The target is a tyrosine specific protein phosphatases domain-containing protein from Bacillales.

Target sequence: MDQKYNELVKGRIFIGGAEDTEVVVVNEPIDVVVDVRVKGRDEATPYNYIHTPIADESKKIAESIQTGVKKVVEAYQQGENVYIHCGSGNGRASVMAVATLMELGHAKNLEDAELMIKAIRPTANVRTNMKEALTKLYK

Starting nanobody (VHH) sequence: DVQLQASGGGSVQAGGSLRLSCVASQNKLSLFNNGWYRQVPGSQRERVALILKDVIAYAGSVEGRFTISRDNAKNSIYLQMNNLKPEDSAVYYCRADSNKLYWGQGTQVTVSS

Predicted complex (target, then binder):
Amino acid sequence: MDQKYNELVKGRIFIGGAEDTEVVVVNEPIDVVVDVRVKGRDEATPYNYIHTPIADESKKIAESIQTGVKKVVEAYQQGENVYIHCGSGNGRASVMAVATLMELGHAKNLEDAELMIKAIRPTANVRTNMKEALTKLYK
Amino acid sequence: DVQLQASGGGSVQAGGSLRLSCVASQNKLSLFNNGWYRQVPGSQRERVALILKDVIAYAGSVEGRFTISRDNAKNSIYLQMNNLKPEDSAVYYCRADSNKLYWGQGTQVTVSS
């Protein structure tokens, strides 16, 4: 079966789309699911769930990324394994993945982080407004 | 909030069997992610077994020896542990994930050579 999620940090942090969440929880020892969509899930989930939306409004994008990445890094540092997702796994999930690599010191700069994400998930696409926000956070 | 009570630990010789039980005190376990975890002092907790809906998964180190099951009428999950090895000695915890993550208190399993 084709793998629809990817390892961002081996054994610890994974990225993908919303529809793959239960497969990821079964296949990997996930402790927390972090949903970065603007609109999260409306109903109960059979997993530990955090909704930390990356905003659409340009003025709020950088702050929303910063809020979400702090939660991802905190969970990771406490020994928890994390799944980060948006709708398709190609947009906001990739944005949060870039921020996560920067916070953990795994990427030298934003360009390096984007290349690392593209290497594991070729369909990843960090939109211009999101890239501008990331530049404000990590110049 | 869900409170979980794990029981059934004890001491056995290698090759023996134990059955762990976990019961929820105030909420239903049914329809959600349920699992067993274990921890050796100084190590991280590791997932041993999981039931999510109709899907069951095991850690490779216990596959074929351990069986997770759930009894919805009794609001309980179980871990049947057969052919136990000294490496299986640990504190075992049950966990339920239902929007949040809930841990039971541990039950000690000790397997002597």

All structures and binding changes here come from a model's predictions, not from measurements.

## Mutant 1

Asp97→Tyr + Leu101→Ser, both in the nanobody's CDR3, made predicted binding much weaker than in the starting design. Asp97 had rested against the target's Tyr47, and Leu101 against its Asp31 and Asn48. The mutant could not be placed reliably, so its new contacts were unknown.

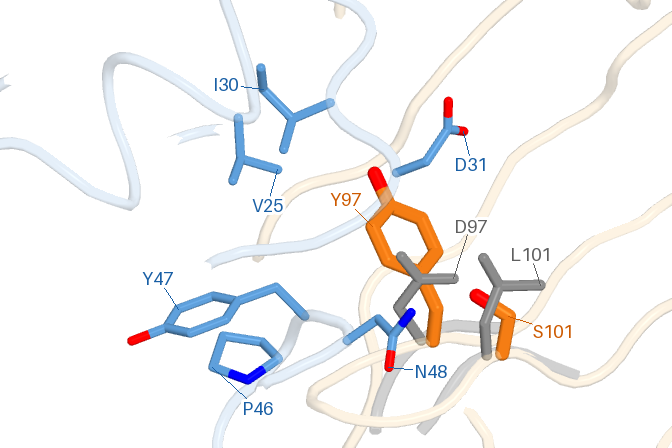
Asp97→Tyr + Leu101→Ser overlaid on the starting pose, with old side chains in gray, new ones in orange and target residues, including Asp31, Tyr47 and Asn48, in blue. These views use one predicted model apiece and draw its polar contacts as dashes; only those that persist from model to model count as bonds in the text.

## Mutant 2

Predicted binding fell sharply with Arg95→Ala + Leu101→Ser. In CDR3, Arg95 had formed a salt bridge with target Asp31 and a hydrogen bond to the backbone of target Ile30. Alanine's side chain can do neither, which may be partly why no convincing complex emerged.

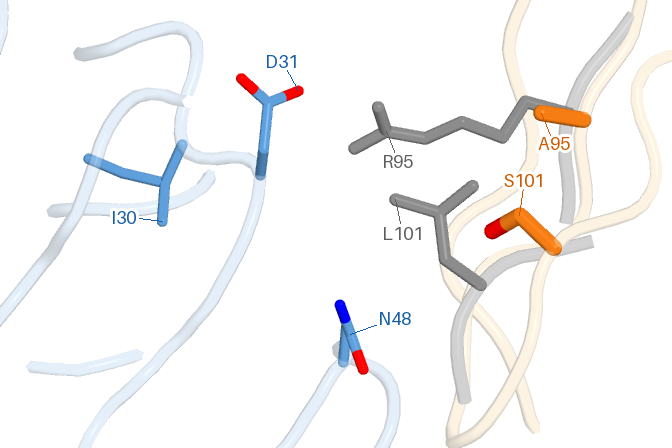
Arg95→Ala + Leu101→Ser overlaid on the starting pose, near target Ile30, Asp31 and Asn48.

## Mutant 3

The CDR2 pair Val55→Gln + Ala57→Phe gave far weaker predicted binding. Val55 had leaned on Val26 in a target helix, which Ala57 only grazed. Added polarity or bulk may suit that hydrophobic spot poorly, but the mutant's position was too uncertain to tell.

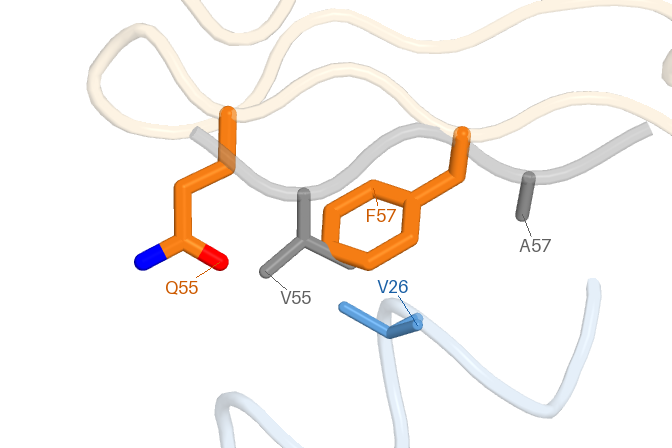
Val55→Gln + Ala57→Phe with target Val26.

## Mutant 4

With Arg95→Tyr + Asp97→Tyr, predicted binding was much weaker. The mutations removed the charge that had paired with target Asp31 and put a large ring where a short side chain had met target Tyr47. No dependable pose was found, and either change could have been responsible.

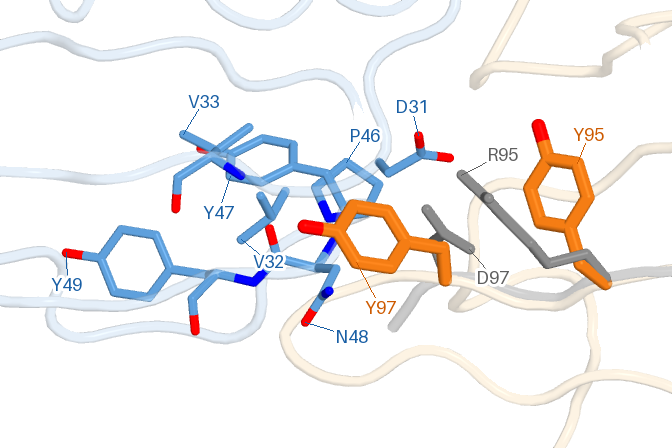
Arg95→Tyr + Asp97→Tyr overlaid on the starting pose, near target Asp31, Tyr47 and Asn48.

## Mutant 5

Ala57→Ser + Leu101→His greatly weakened predicted binding. Both swapped nonpolar side chains for more polar ones, the first near target Val26 and the second beside target Asp31 and Asn48. Without a trustworthy placement, the cause remained open.

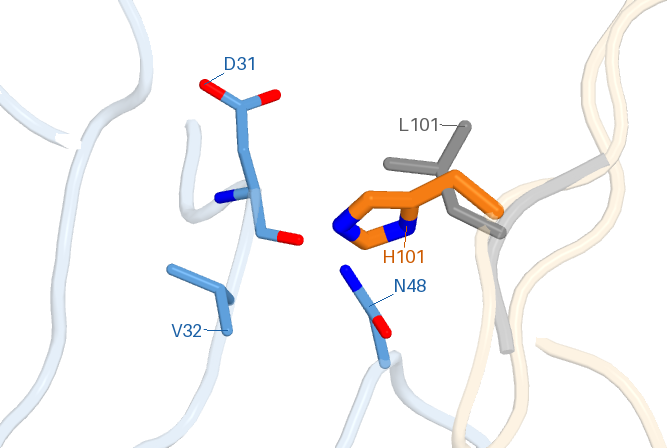
Leu101→His overlaid on the starting pose, near target Asp31, Val32 and Asn48.

## Mutant 6

Predicted binding was weaker for Leu50→Ile + Leu101→Lys. In CDR2, Leu50 had pressed against target Val26, whereas isoleucine only brushed Val25. Lys101 stayed on target Asn48, left Asp31 and gained a salt bridge with Glu80. That bridge and a few gains elsewhere apparently did not make up for the lost packing.

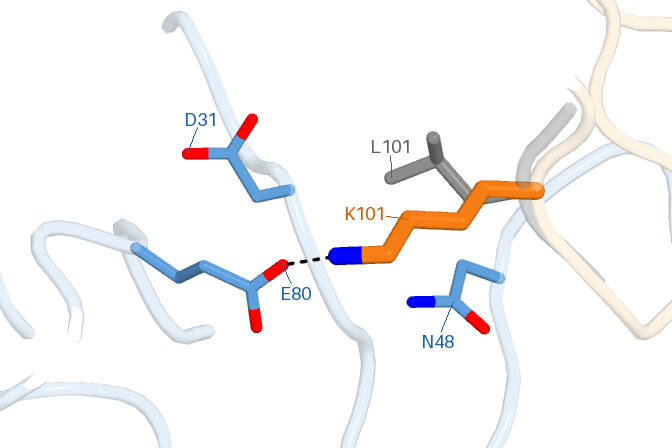
Leu101→Lys with target Asp31, Asn48 and Glu80.

## Mutant 7

Phe32→Asp + Ala57→Trp brought a large drop in predicted binding. Phe32, in CDR1, had only skimmed target Pro46, as Ala57 had target Val26. Such light contacts explained little, and the mutant had no credible docked arrangement to inspect.

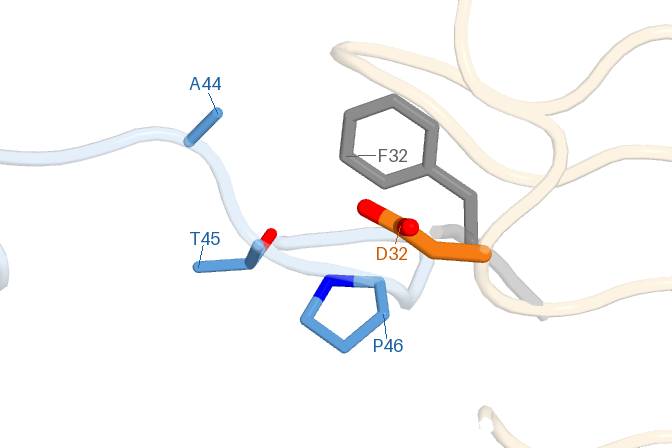
Phe32→Asp overlaid on the starting pose, near target Ala44, Thr45 and Pro46.

## Mutant 8

Asn33→Gly + Ser98→Tyr made predicted binding stronger, and this mutant became the working design. In CDR1, Asn33 had rested on target Pro46, while glycine formed a backbone-to-backbone hydrogen bond with it. In CDR3, Ser98 had hardly reached target Thr45 and Tyr47, but tyrosine settled against Ala44.

The nanobody's leucines also changed partners: Leu50 gained target Val25, and Leu52 traded Val26 for Glu22 and Pro46. A closer fit along the target loop seems plausible, though neither mutation was tested alone.

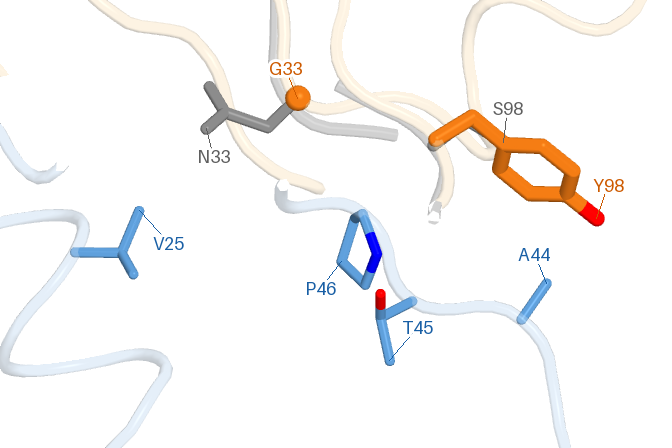
Asn33→Gly + Ser98→Tyr with target Val25, Ala44, Thr45 and Pro46.

## Mutant 9

With Lys53→Arg + Leu101→Pro, predicted binding was stronger than in the working design, and both mutations were carried forward. In CDR2, arginine kept lysine's packing and salt bridge with target Glu22 and also reached Pro46, perhaps helping by spanning helix and loop. Proline lay against target Asn48, as leucine had, and may have stiffened CDR3.

Elsewhere in the nanobody, Ala57 gained packing with target Val26, Arg95 moved its hydrogen bond from the backbone of target Ile30 to that of Asp31, and Asn99 lost a backbone bond to target Tyr47.

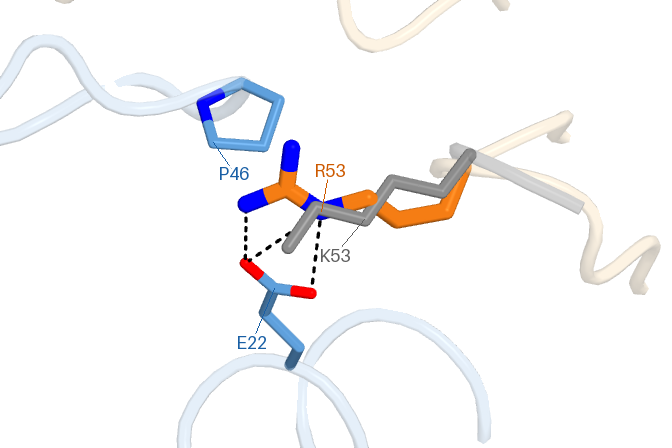
Lys53→Arg with target Glu22 and Pro46.

## Mutant 10

Asp97→Phe + Pro101→Gln left predicted binding far weaker than in the new working design. Phe97 kept target Tyr47 and added Asn48, while Gln101 kept Asn48 and hydrogen-bonded to target Glu80. The nanobody's Asn99 regained its bond to Tyr47, but Arg95 lost its bond to the Asp31 backbone. These changes, mostly gains, did not account for so large a drop.

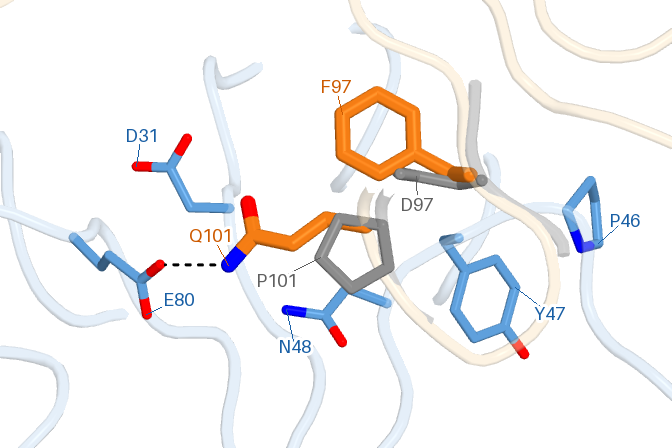
Asp97→Phe + Pro101→Gln with target Asp31, Tyr47, Asn48 and Glu80.

## Mutant 11

Predicted binding weakened steeply with Leu50→Ser + Arg95→Lys. Leu50 had covered target Val25 and Val26, but serine made no consistent contact. Lys95 kept the positive charge yet lost both the salt bridge and the hydrogen bond to target Asp31, suggesting that this site needs arginine's reach and branched tip.

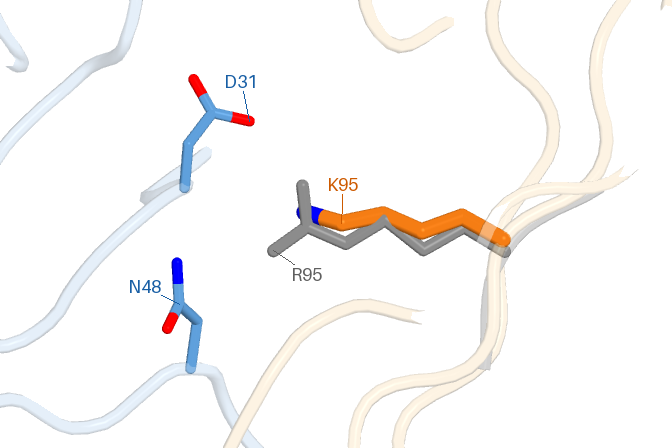
Arg95→Lys with target Asp31 and Asn48.

## Mutant 12

The CDR1 pair Leu31→Trp + Phe32→Leu gave weaker predicted binding. Both positions only grazed target Pro46 before and after, so the contacts offered no explanation.

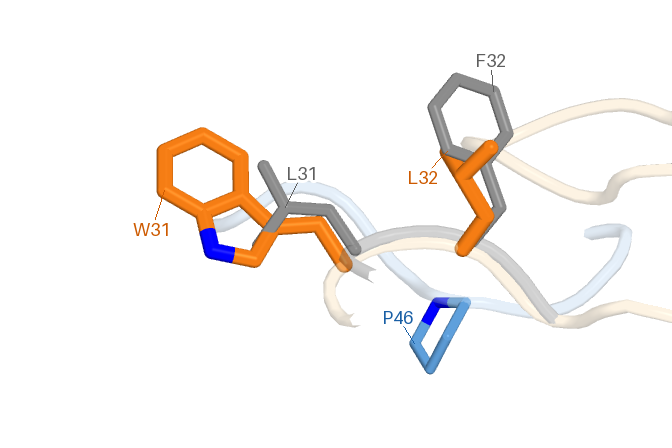
Leu31→Trp + Phe32→Leu with target Pro46.

## Mutant 13

For Leu50→Phe + Leu52→Gly, predicted binding was much weaker. Together the leucines had covered target Glu22, Val25, Val26 and Pro46. A rigid ring at one site and no side chain at the other may have spoiled that fit, although the mutant could not be positioned with confidence.

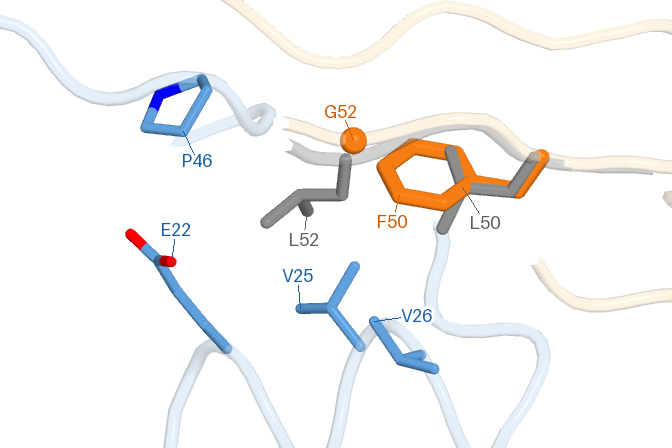
Leu50→Phe + Leu52→Gly overlaid on the working design's pose, near target Glu22, Val25, Val26 and Pro46.

## Mutant 14

Gly33→Met + Val55→Thr left predicted binding essentially unchanged, and the working design was retained. Met33 preserved the backbone bond to target Pro46, so that bond did not require glycine, and added contacts with Val25 and Tyr47. Thr55, shaped much like valine, stayed on target Val26. Losses may have offset the gains, as the nanobody's Leu50 and Leu52 left Val25 and its Arg53 left Pro46.

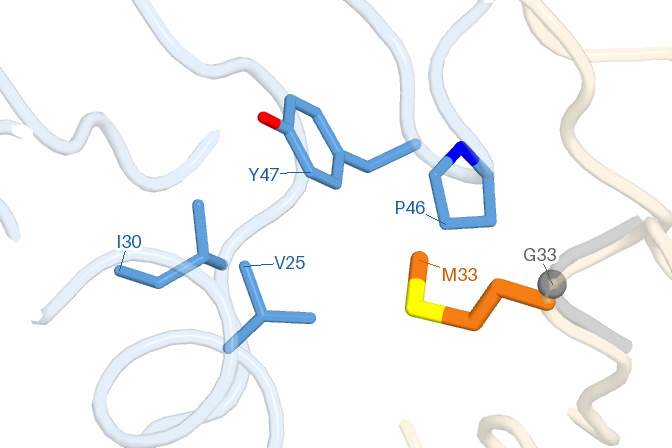
Gly33→Met with target Val25, Ile30, Pro46 and Tyr47.

## Mutant 15

Leu52→Glu + Asn99→Gly made predicted binding far weaker. Glu52 still touched target Pro46, but lost Val25 and brought a negative charge close to Glu22, probably causing repulsion. In CDR3, Gly99 retained the backbone pairing with target Thr45 and Tyr49, but lost asparagine's additional hydrogen bonds to Thr45 and its contact with Ala44.

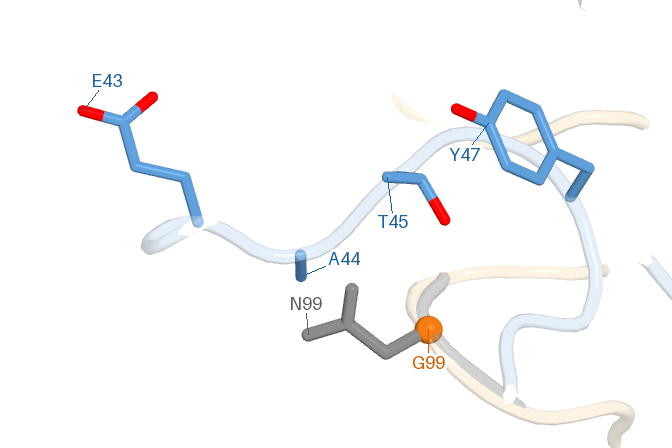
Asn99→Gly with target Glu43, Ala44, Thr45 and Tyr47.

## The final design

The best design was mutant 9, carrying Asn33→Gly + Lys53→Arg + Ser98→Tyr + Leu101→Pro. Its predicted binding was far stronger than the starting design's, and its interface was modelled with confidence.

Final sequence: DVQLQASGGGSVQAGGSLRLSCVASQNKLSLFGNGWYRQVPGSQRERVALILRDVIAYAGSVEGRFTISRDNAKNSIYLQMNNLKPEDSAVYYCRADYNKPYWGQGTQVTVSS

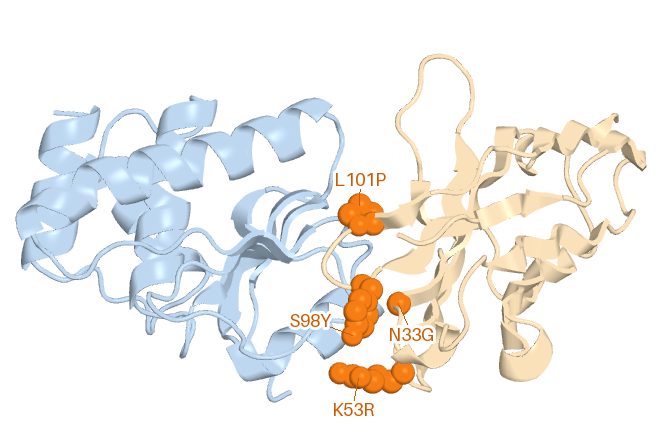
The final complex, with the target in pale blue, the nanobody in pale orange and side chains that differ from the start as orange spheres.

## What this target wants

Because mutations always came in pairs, preferences at single positions are inferences. Over the target's helical Val25 and Val26, the predictions favor a mostly hydrophobic nanobody surface: Leu50, Leu52, a small Ala57, and valine or threonine at 55. They also favor arginines at 53 and 95 to pair with target Glu22 and Asp31. The nanobody's framework Arg47, never mutated, added hydrogen bonds to the target backbone at Val25, Val26 and Glu28.

Along the target stretch from Ala44 to Tyr49, the predictions favor backbone pairing from nanobody positions 33 and 99, with glycine or methionine at 33 and asparagine at 99 for its side-chain bonds. Tyr98, Asp97 and Pro101 supply the surrounding packing.

Changes to avoid, on these predictions, include an acid facing target Glu22, replacing Arg95 even with lysine, reshaping Leu50 or Leu52, aromatic rings at 57 or 97, and polar side chains at 101. Each appeared only in mutants with weaker predicted binding, even when new contacts formed.